# A nanobody against Helicobacter himalayensis acylphosphatase

The target was acylphosphatase from Helicobacter himalayensis.

Target sequence: MNQAQKIEEQYMQEQTQKNTQNKELIKHFLIFGKVQGVGYRKYAKYKADQIGVFGSAQNLNDGSVEVWAQGSEKLLKKYLIFLKRGSERAVVERVQEVKRIEVKKIETQSQPQKRFEKFTIIK

Starting nanobody, numbered sequentially along the chain: EVQLVESGGGLVQAGESLRLSCAASGSLSGFAIAGWYRQPPGKQREGVAAITRGGDAGFAESVKGRFAISKANAKNTVYLQMNSLRPEDTAVYYCKVLGPRNSYWGQGTQVTVSS

All structures and binding effects described here were computed, not measured.

## 1. G26R/F31L/A57N

In the nanobody's CDR1, the G26 backbone hydrogen-bonded to target Y46, and F31 rested against target Y46 and Q50. In CDR2, A57 grazed target Q3 and I7. The variant's predicted binding was judged far worse than that of the parent sequence, the best design so far, which was therefore kept. No reliable binding arrangement emerged. Arginine may have strained a backbone shape that suited glycine, while leucine offered less flat surface than phenylalanine.

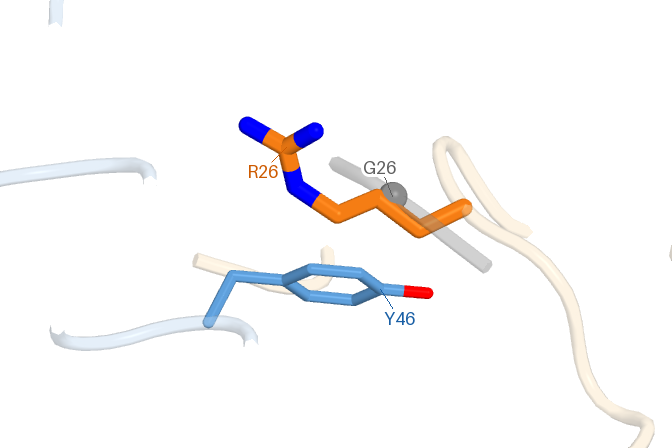
G26R near target Y46, with the old side chain gray, the new one orange and target residues blue. Dashes in these pictures mark polar contacts in a single prediction; the text goes by what most predictions agree on, which may be fewer bonds.

## 2. S27Q/A50L/Y104G

Binder S27 made backbone hydrogen bonds to target Y46 and Q50, A50 lay against target A4, and Y104 against target D49. Relative to the parent sequence, this variant was predicted to bind far worse. Its placement was uncertain, but leucine could have crowded a close alanine-to-alanine contact, and glycine removed an entire aromatic side chain.

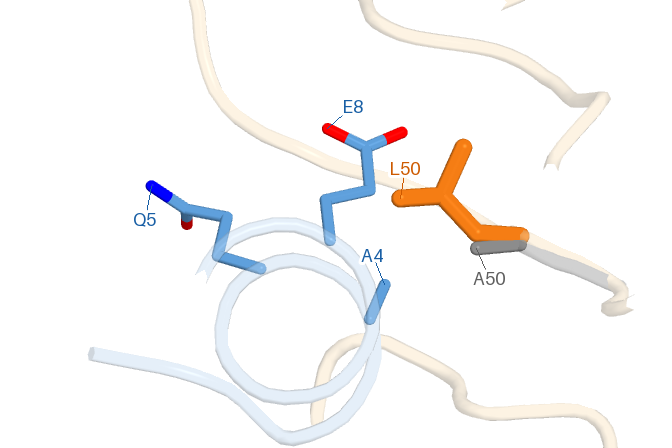
A50L laid onto the parent's pose, with target A4, Q5 and E8.

## 3. G30L/A32M/F59Y

Binder G30 skimmed target Q50, A32 touched target Y11, and the F59 backbone hydrogen-bonded to target Q3. By the model's reckoning, the variant was a far weaker binder than the parent sequence. No dependable complex resulted. Two long side chains in place of small ones may have overfilled CDR1.

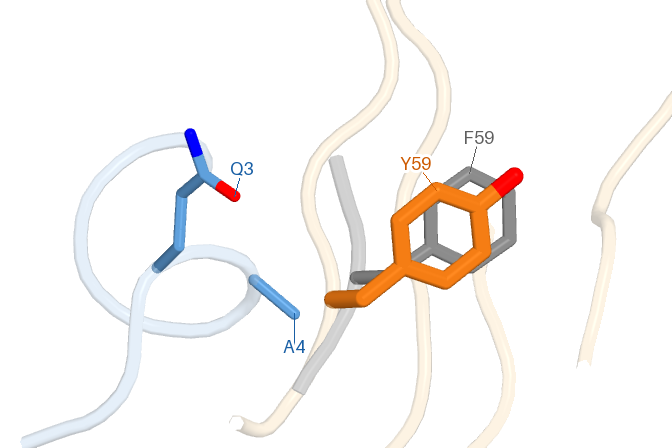
F59Y near target Q3 and A4.

## 4. G30N/A32G/N102G

Binder G30 and A32 lay by target Q50 and Y11, respectively, while N102 in CDR3 brushed target M12 and F54. Predicted binding was judged far worse than the parent's. The new contacts were unresolved, though losing alanine's methyl group and adding glycines could have loosened both loops.

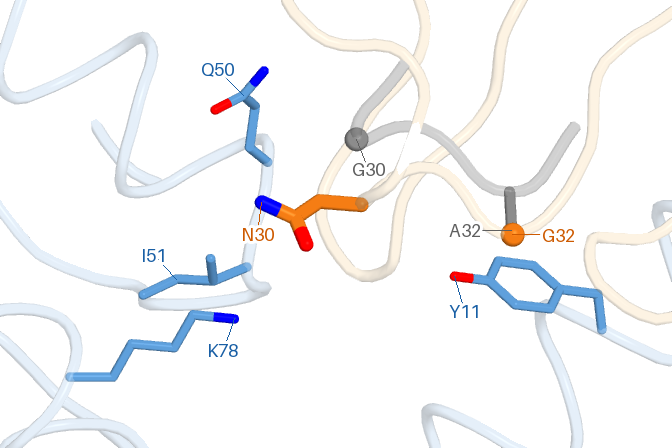
G30N/A32G with target Y11, Q50, I51 and K78.

## 5. F31Y/G58S

Binder F31 leaned on target Y46 and Q50, and G58 lightly touched target Q3, A4 and I7. The variant was expected to bind far worse than the parent sequence. It could not be positioned reliably. Tyrosine's hydroxyl may have lacked room or a hydrogen-bond partner, but its effect could not be separated from serine's.

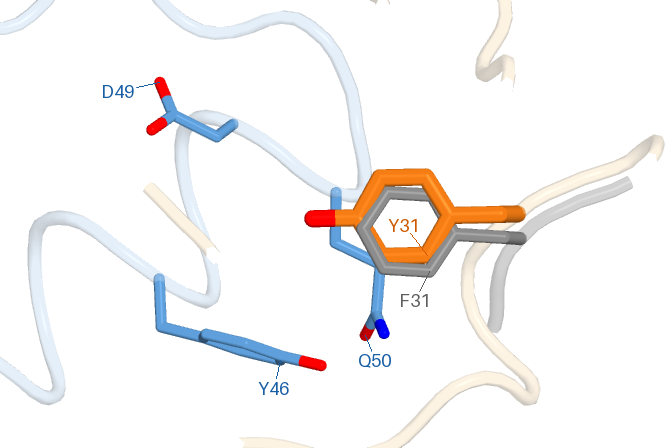
F31Y laid onto the parent's pose, with target Y46, D49 and Q50.

## 6. G30A/A57G/R101G

Binder G30 and A57 made only glancing contacts. R101 formed a salt bridge with target E24, hydrogen-bonded to the target G52 backbone and lay against target G52 and F54. The model rated the variant a far weaker binder than the parent. Its pose was undetermined. Removing arginine's charge and reach was one plausible cause, and replacing G30 another.

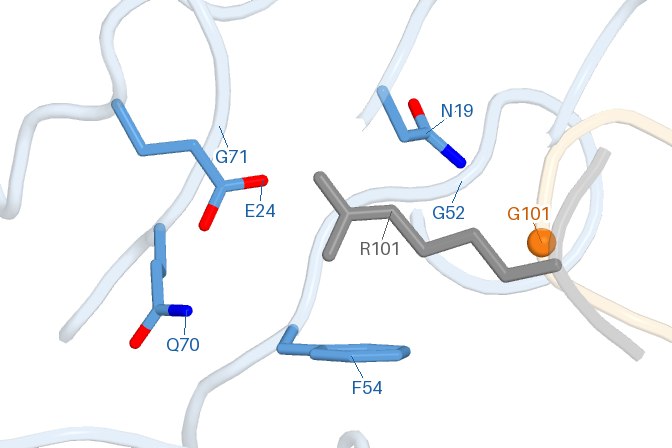
R101G laid onto the parent's pose, with target N19, E24, G52 and F54.

## 7. A50L/P100H

Binder A50 met target A4, while P100 in CDR3 nestled against target Q15, I51 and G52. Computed binding was judged far worse than that of the parent sequence. No trustworthy arrangement was found. Both mutations added bulk where compact residues had sat close to the target, suggesting crowding.

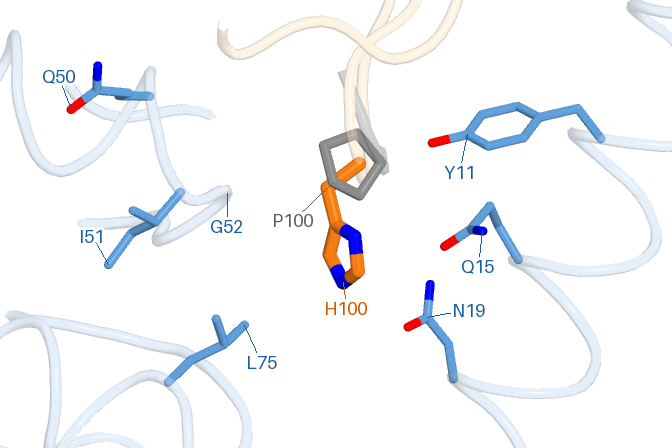
P100H with target Y11, Q15, I51 and G52.

## 8. S27R/G58I/P100E

Binder S27 bonded through its backbone to target Y46 and Q50, G58 skirted the target's first helix, and P100 contacted target Q15, I51 and G52. Relative to the parent, the variant was predicted to bind far worse. With no settled pose, the cause was conjectural: arginine might have been repelled by target K47, and glutamate by target D49.

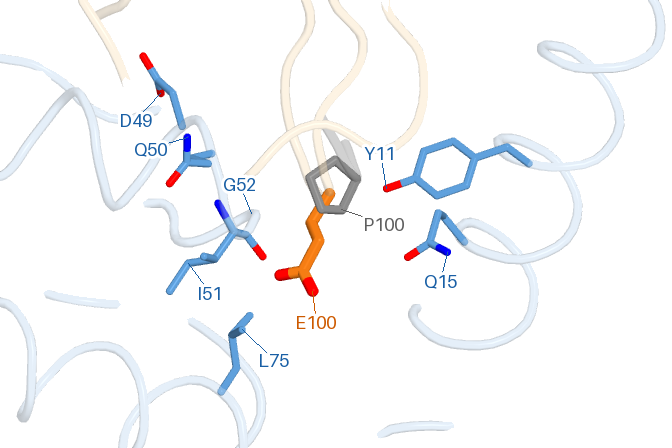
P100E laid onto the parent's pose, with target Q15, D49, I51 and G52.

## 9. F31H/G99F/N102Q

Binder F31 rested on target Y46 and Q50. In CDR3, G99 grazed target Y11, M12 and D49, and N102 grazed target M12 and F54. By the model's reckoning, this was a weaker binder than the parent sequence. Its contacts remained unclear. Histidine made position 31 more polar, and phenylalanine may have been too large for position 99.

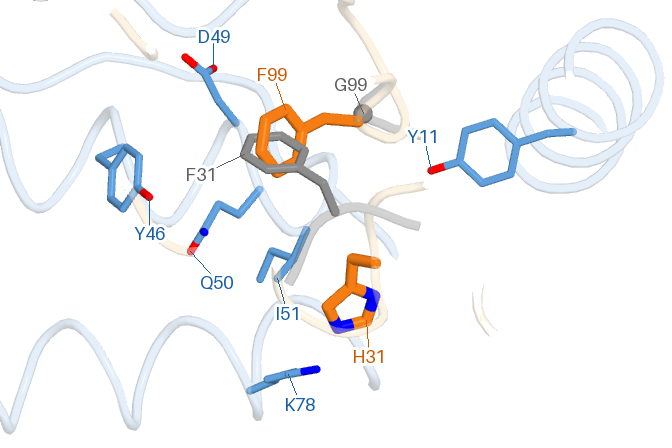
G99F/F31H with target Y11, Y46, D49 and Q50.

## 10. G30T/F59A/Y104F

Binder G30 brushed target Q50, the F59 backbone bonded to target Q3, and Y104 adjoined target D49. The variant's predicted binding was judged far worse than the parent's. No clear pose emerged. G30 had now been replaced in several unfavorable variants, hinting that CDR1 relied on glycine's backbone freedom, although it was never changed alone.

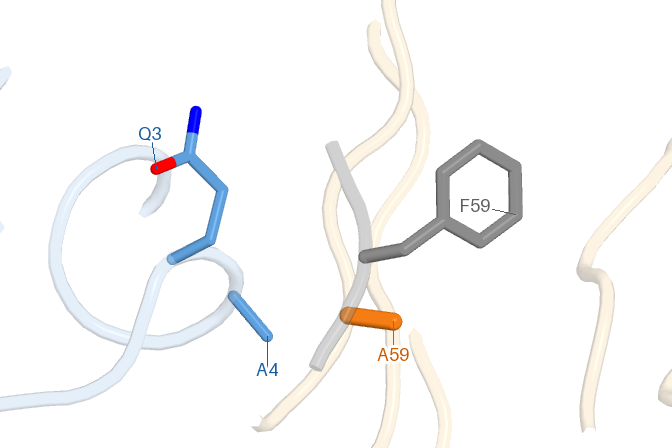
F59A near target Q3 and A4.

## 11. P100H/R101F

Binder P100 and R101 together covered target Q15, I51, G52 and F54, with R101 also pairing with target E24. This variant was expected to bind far worse than the parent sequence. The model could not place it with confidence. Adjacent aromatic rings may have fitted poorly, and phenylalanine could not form a salt bridge.

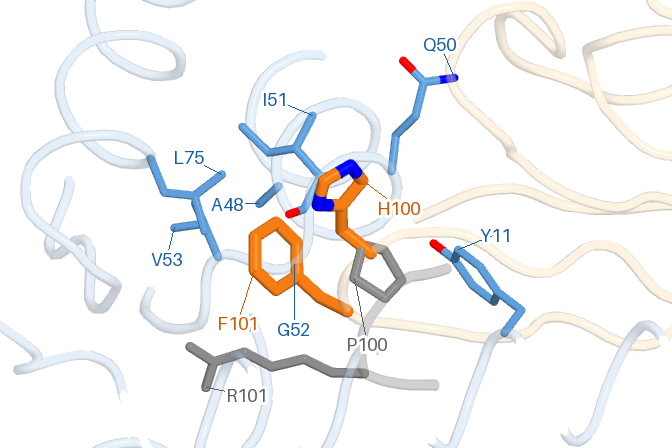
P100H/R101F laid onto the parent's pose, with target Y11, Q50, I51 and G52.

## 12. F59K/N102H

Binder F59 hydrogen-bonded to target Q3 through its backbone, and N102 made marginal contact with target M12 and F54. The model ranked the variant a weaker binder than the parent. Its pose was unreliable, and the old contacts did not explain the result, since lysine could offer the same backbone bond.

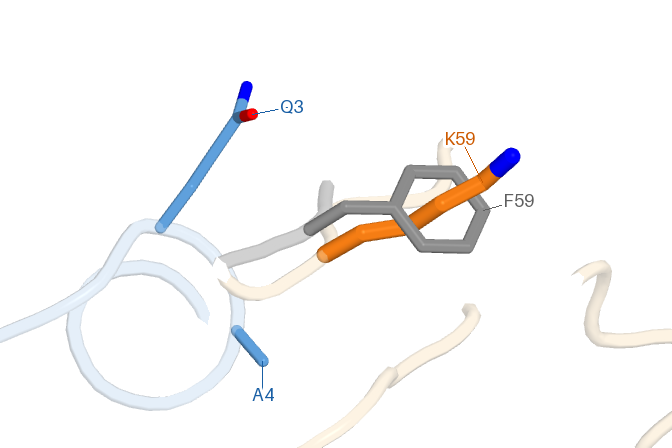
F59K near target Q3 and A4.

## 13. S27D/G58N/P100G

Binder S27 made backbone bonds to target Y46 and Q50, G58 skimmed target Q3, A4 and I7, and P100 sat against target Q15, I51 and G52. Predicted binding was judged better, and this variant became the parent sequence.

D27 kept the backbone bonds and added a salt bridge with target K47. N58 settled against target Q3 and I7, although neighboring F59 lost its hydrogen bond. G100 formed backbone-to-backbone hydrogen bonds with target D49 and Q50. Aspartate plausibly supplied a complementary charge that glutamine and arginine had not. Glycine, small and carrying the amide hydrogen that proline lacks, may have let CDR3 approach more closely than histidine or glutamate allowed. No single mutation could be credited.

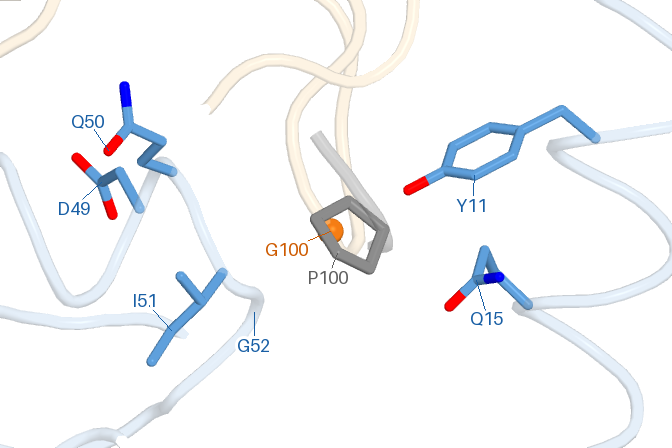
P100G with target Q15, D49, Q50, I51 and G52.

## 14. L28V/N58R

Binder L28 only brushed target Y46 and Q50, while N58 lay against target Q3 and I7. Relative to the parent sequence, the variant was predicted to bind better, and both mutations were carried forward.

V28 had no persistent target contact, and R58 still lay against target Q3 and I7. D27 gained a hydrogen bond to target Q50. The G100 backbone exchanged its bonds with target D49 and Q50 for one to target Y11, and R101 lost its bond to target G52. The benefit may have come from resettling of the loops, but these mixed changes gave no clear explanation.

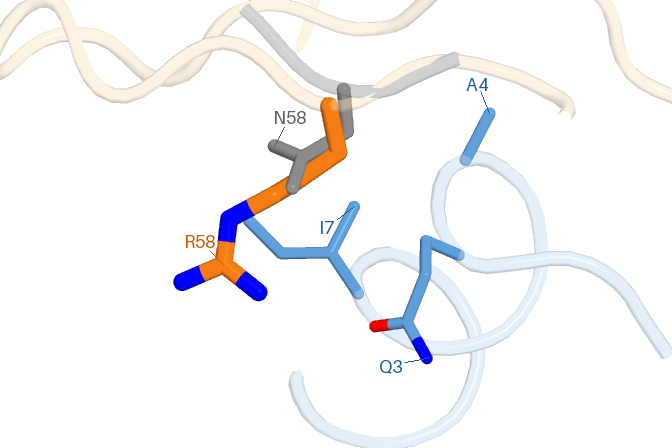
N58R with target Q3, A4 and I7.

## 15. G99I/G100L/S103G

Binder G99 skimmed target Y11, D49, Q50 and G52, the G100 backbone bonded to target Y11, and S103 had no lasting contact. By the model's reckoning, the variant was a far weaker binder than the new parent. No credible pose remained. Bulky replacements for consecutive glycines probably hindered the loop's close approach.

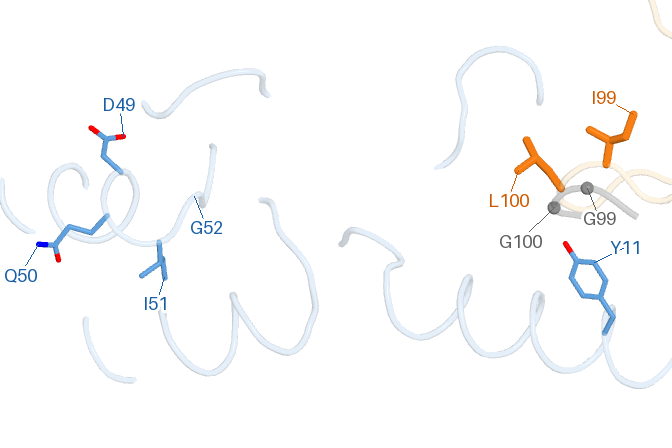
G100L/G99I with target Y11, D49, Q50, I51 and G52.

## 16. D27L/F31Y/K96L

Binder D27 bonded to target Y46 and Q50 and paired with target K47. F31 lay on target Y46 and Q50, and K96 formed a salt bridge with target E8. Computed binding was judged far worse than the parent's. The complex was poorly defined. The leucines could form neither salt bridge, a likely cost, although F31Y may also have contributed.

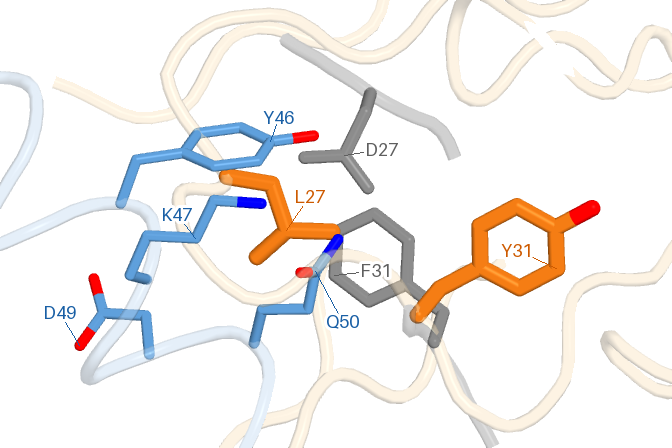
D27L/F31Y laid onto the parent's pose, with target Y46, K47, D49 and Q50.

## 17. G30S/F59Y/Y104R

Binder G30 grazed target Q50, F59 now only grazed target Q3 and A4, and Y104 rested against target D49. Relative to the parent sequence, the variant was expected to bind far worse. No firm pose emerged. Any attraction between arginine and target D49 apparently failed to offset the other changes, which again included losing G30.

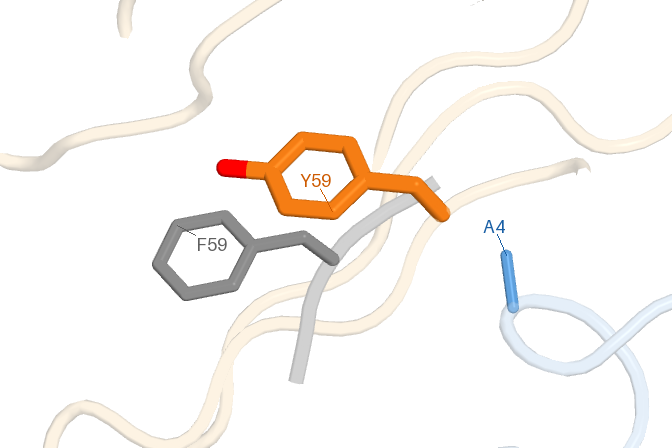
F59Y near target A4.

## What the target wants from a binder

The best design, variant 14, carried S27D/L28V/G58R/P100G. It was predicted to bind far better than the starting nanobody, with a moderately confident interface.

Final sequence: EVQLVESGGGLVQAGESLRLSCAASGDVSGFAIAGWYRQPPGKQREGVAAITRGGDARFAESVKGRFAISKANAKNTVYLQMNSLRPEDTAVYYCKVLGGRNSYWGQGTQVTVSS

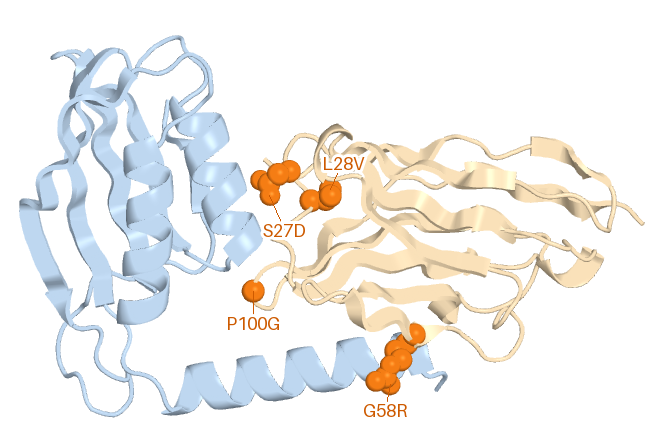
The final complex, with the target pale blue, the binder pale orange and side chains that differ from the start as orange spheres.

The predictions favored a binder spanning two target helices. On the first, binder K96 and Y37 gave target E8 a positive charge and a hydrogen bond. Nonpolar A32, I33 and L98 covered target Y11, small A50 met target A4, and R58 lay along target Q3 and I7, as asparagine also had.

On the second helix, the predictions favored an acidic residue at binder position 27 opposite target K47, backbone bonds from G26 and D27 to target Y46, and aromatic F31 and Y104 against target Y46, Q50 and D49. In CDR3, they favored glycine at 99 and 100, followed by arginine, which finally lay against target Q15 and N19.

They disfavored variants that added bulk at binder positions 50, 99 or 100, removed the salt bridges, or replaced G30, F31, F59 or Y104. Because every variant combined mutations, these preferences remained inferences about individual positions.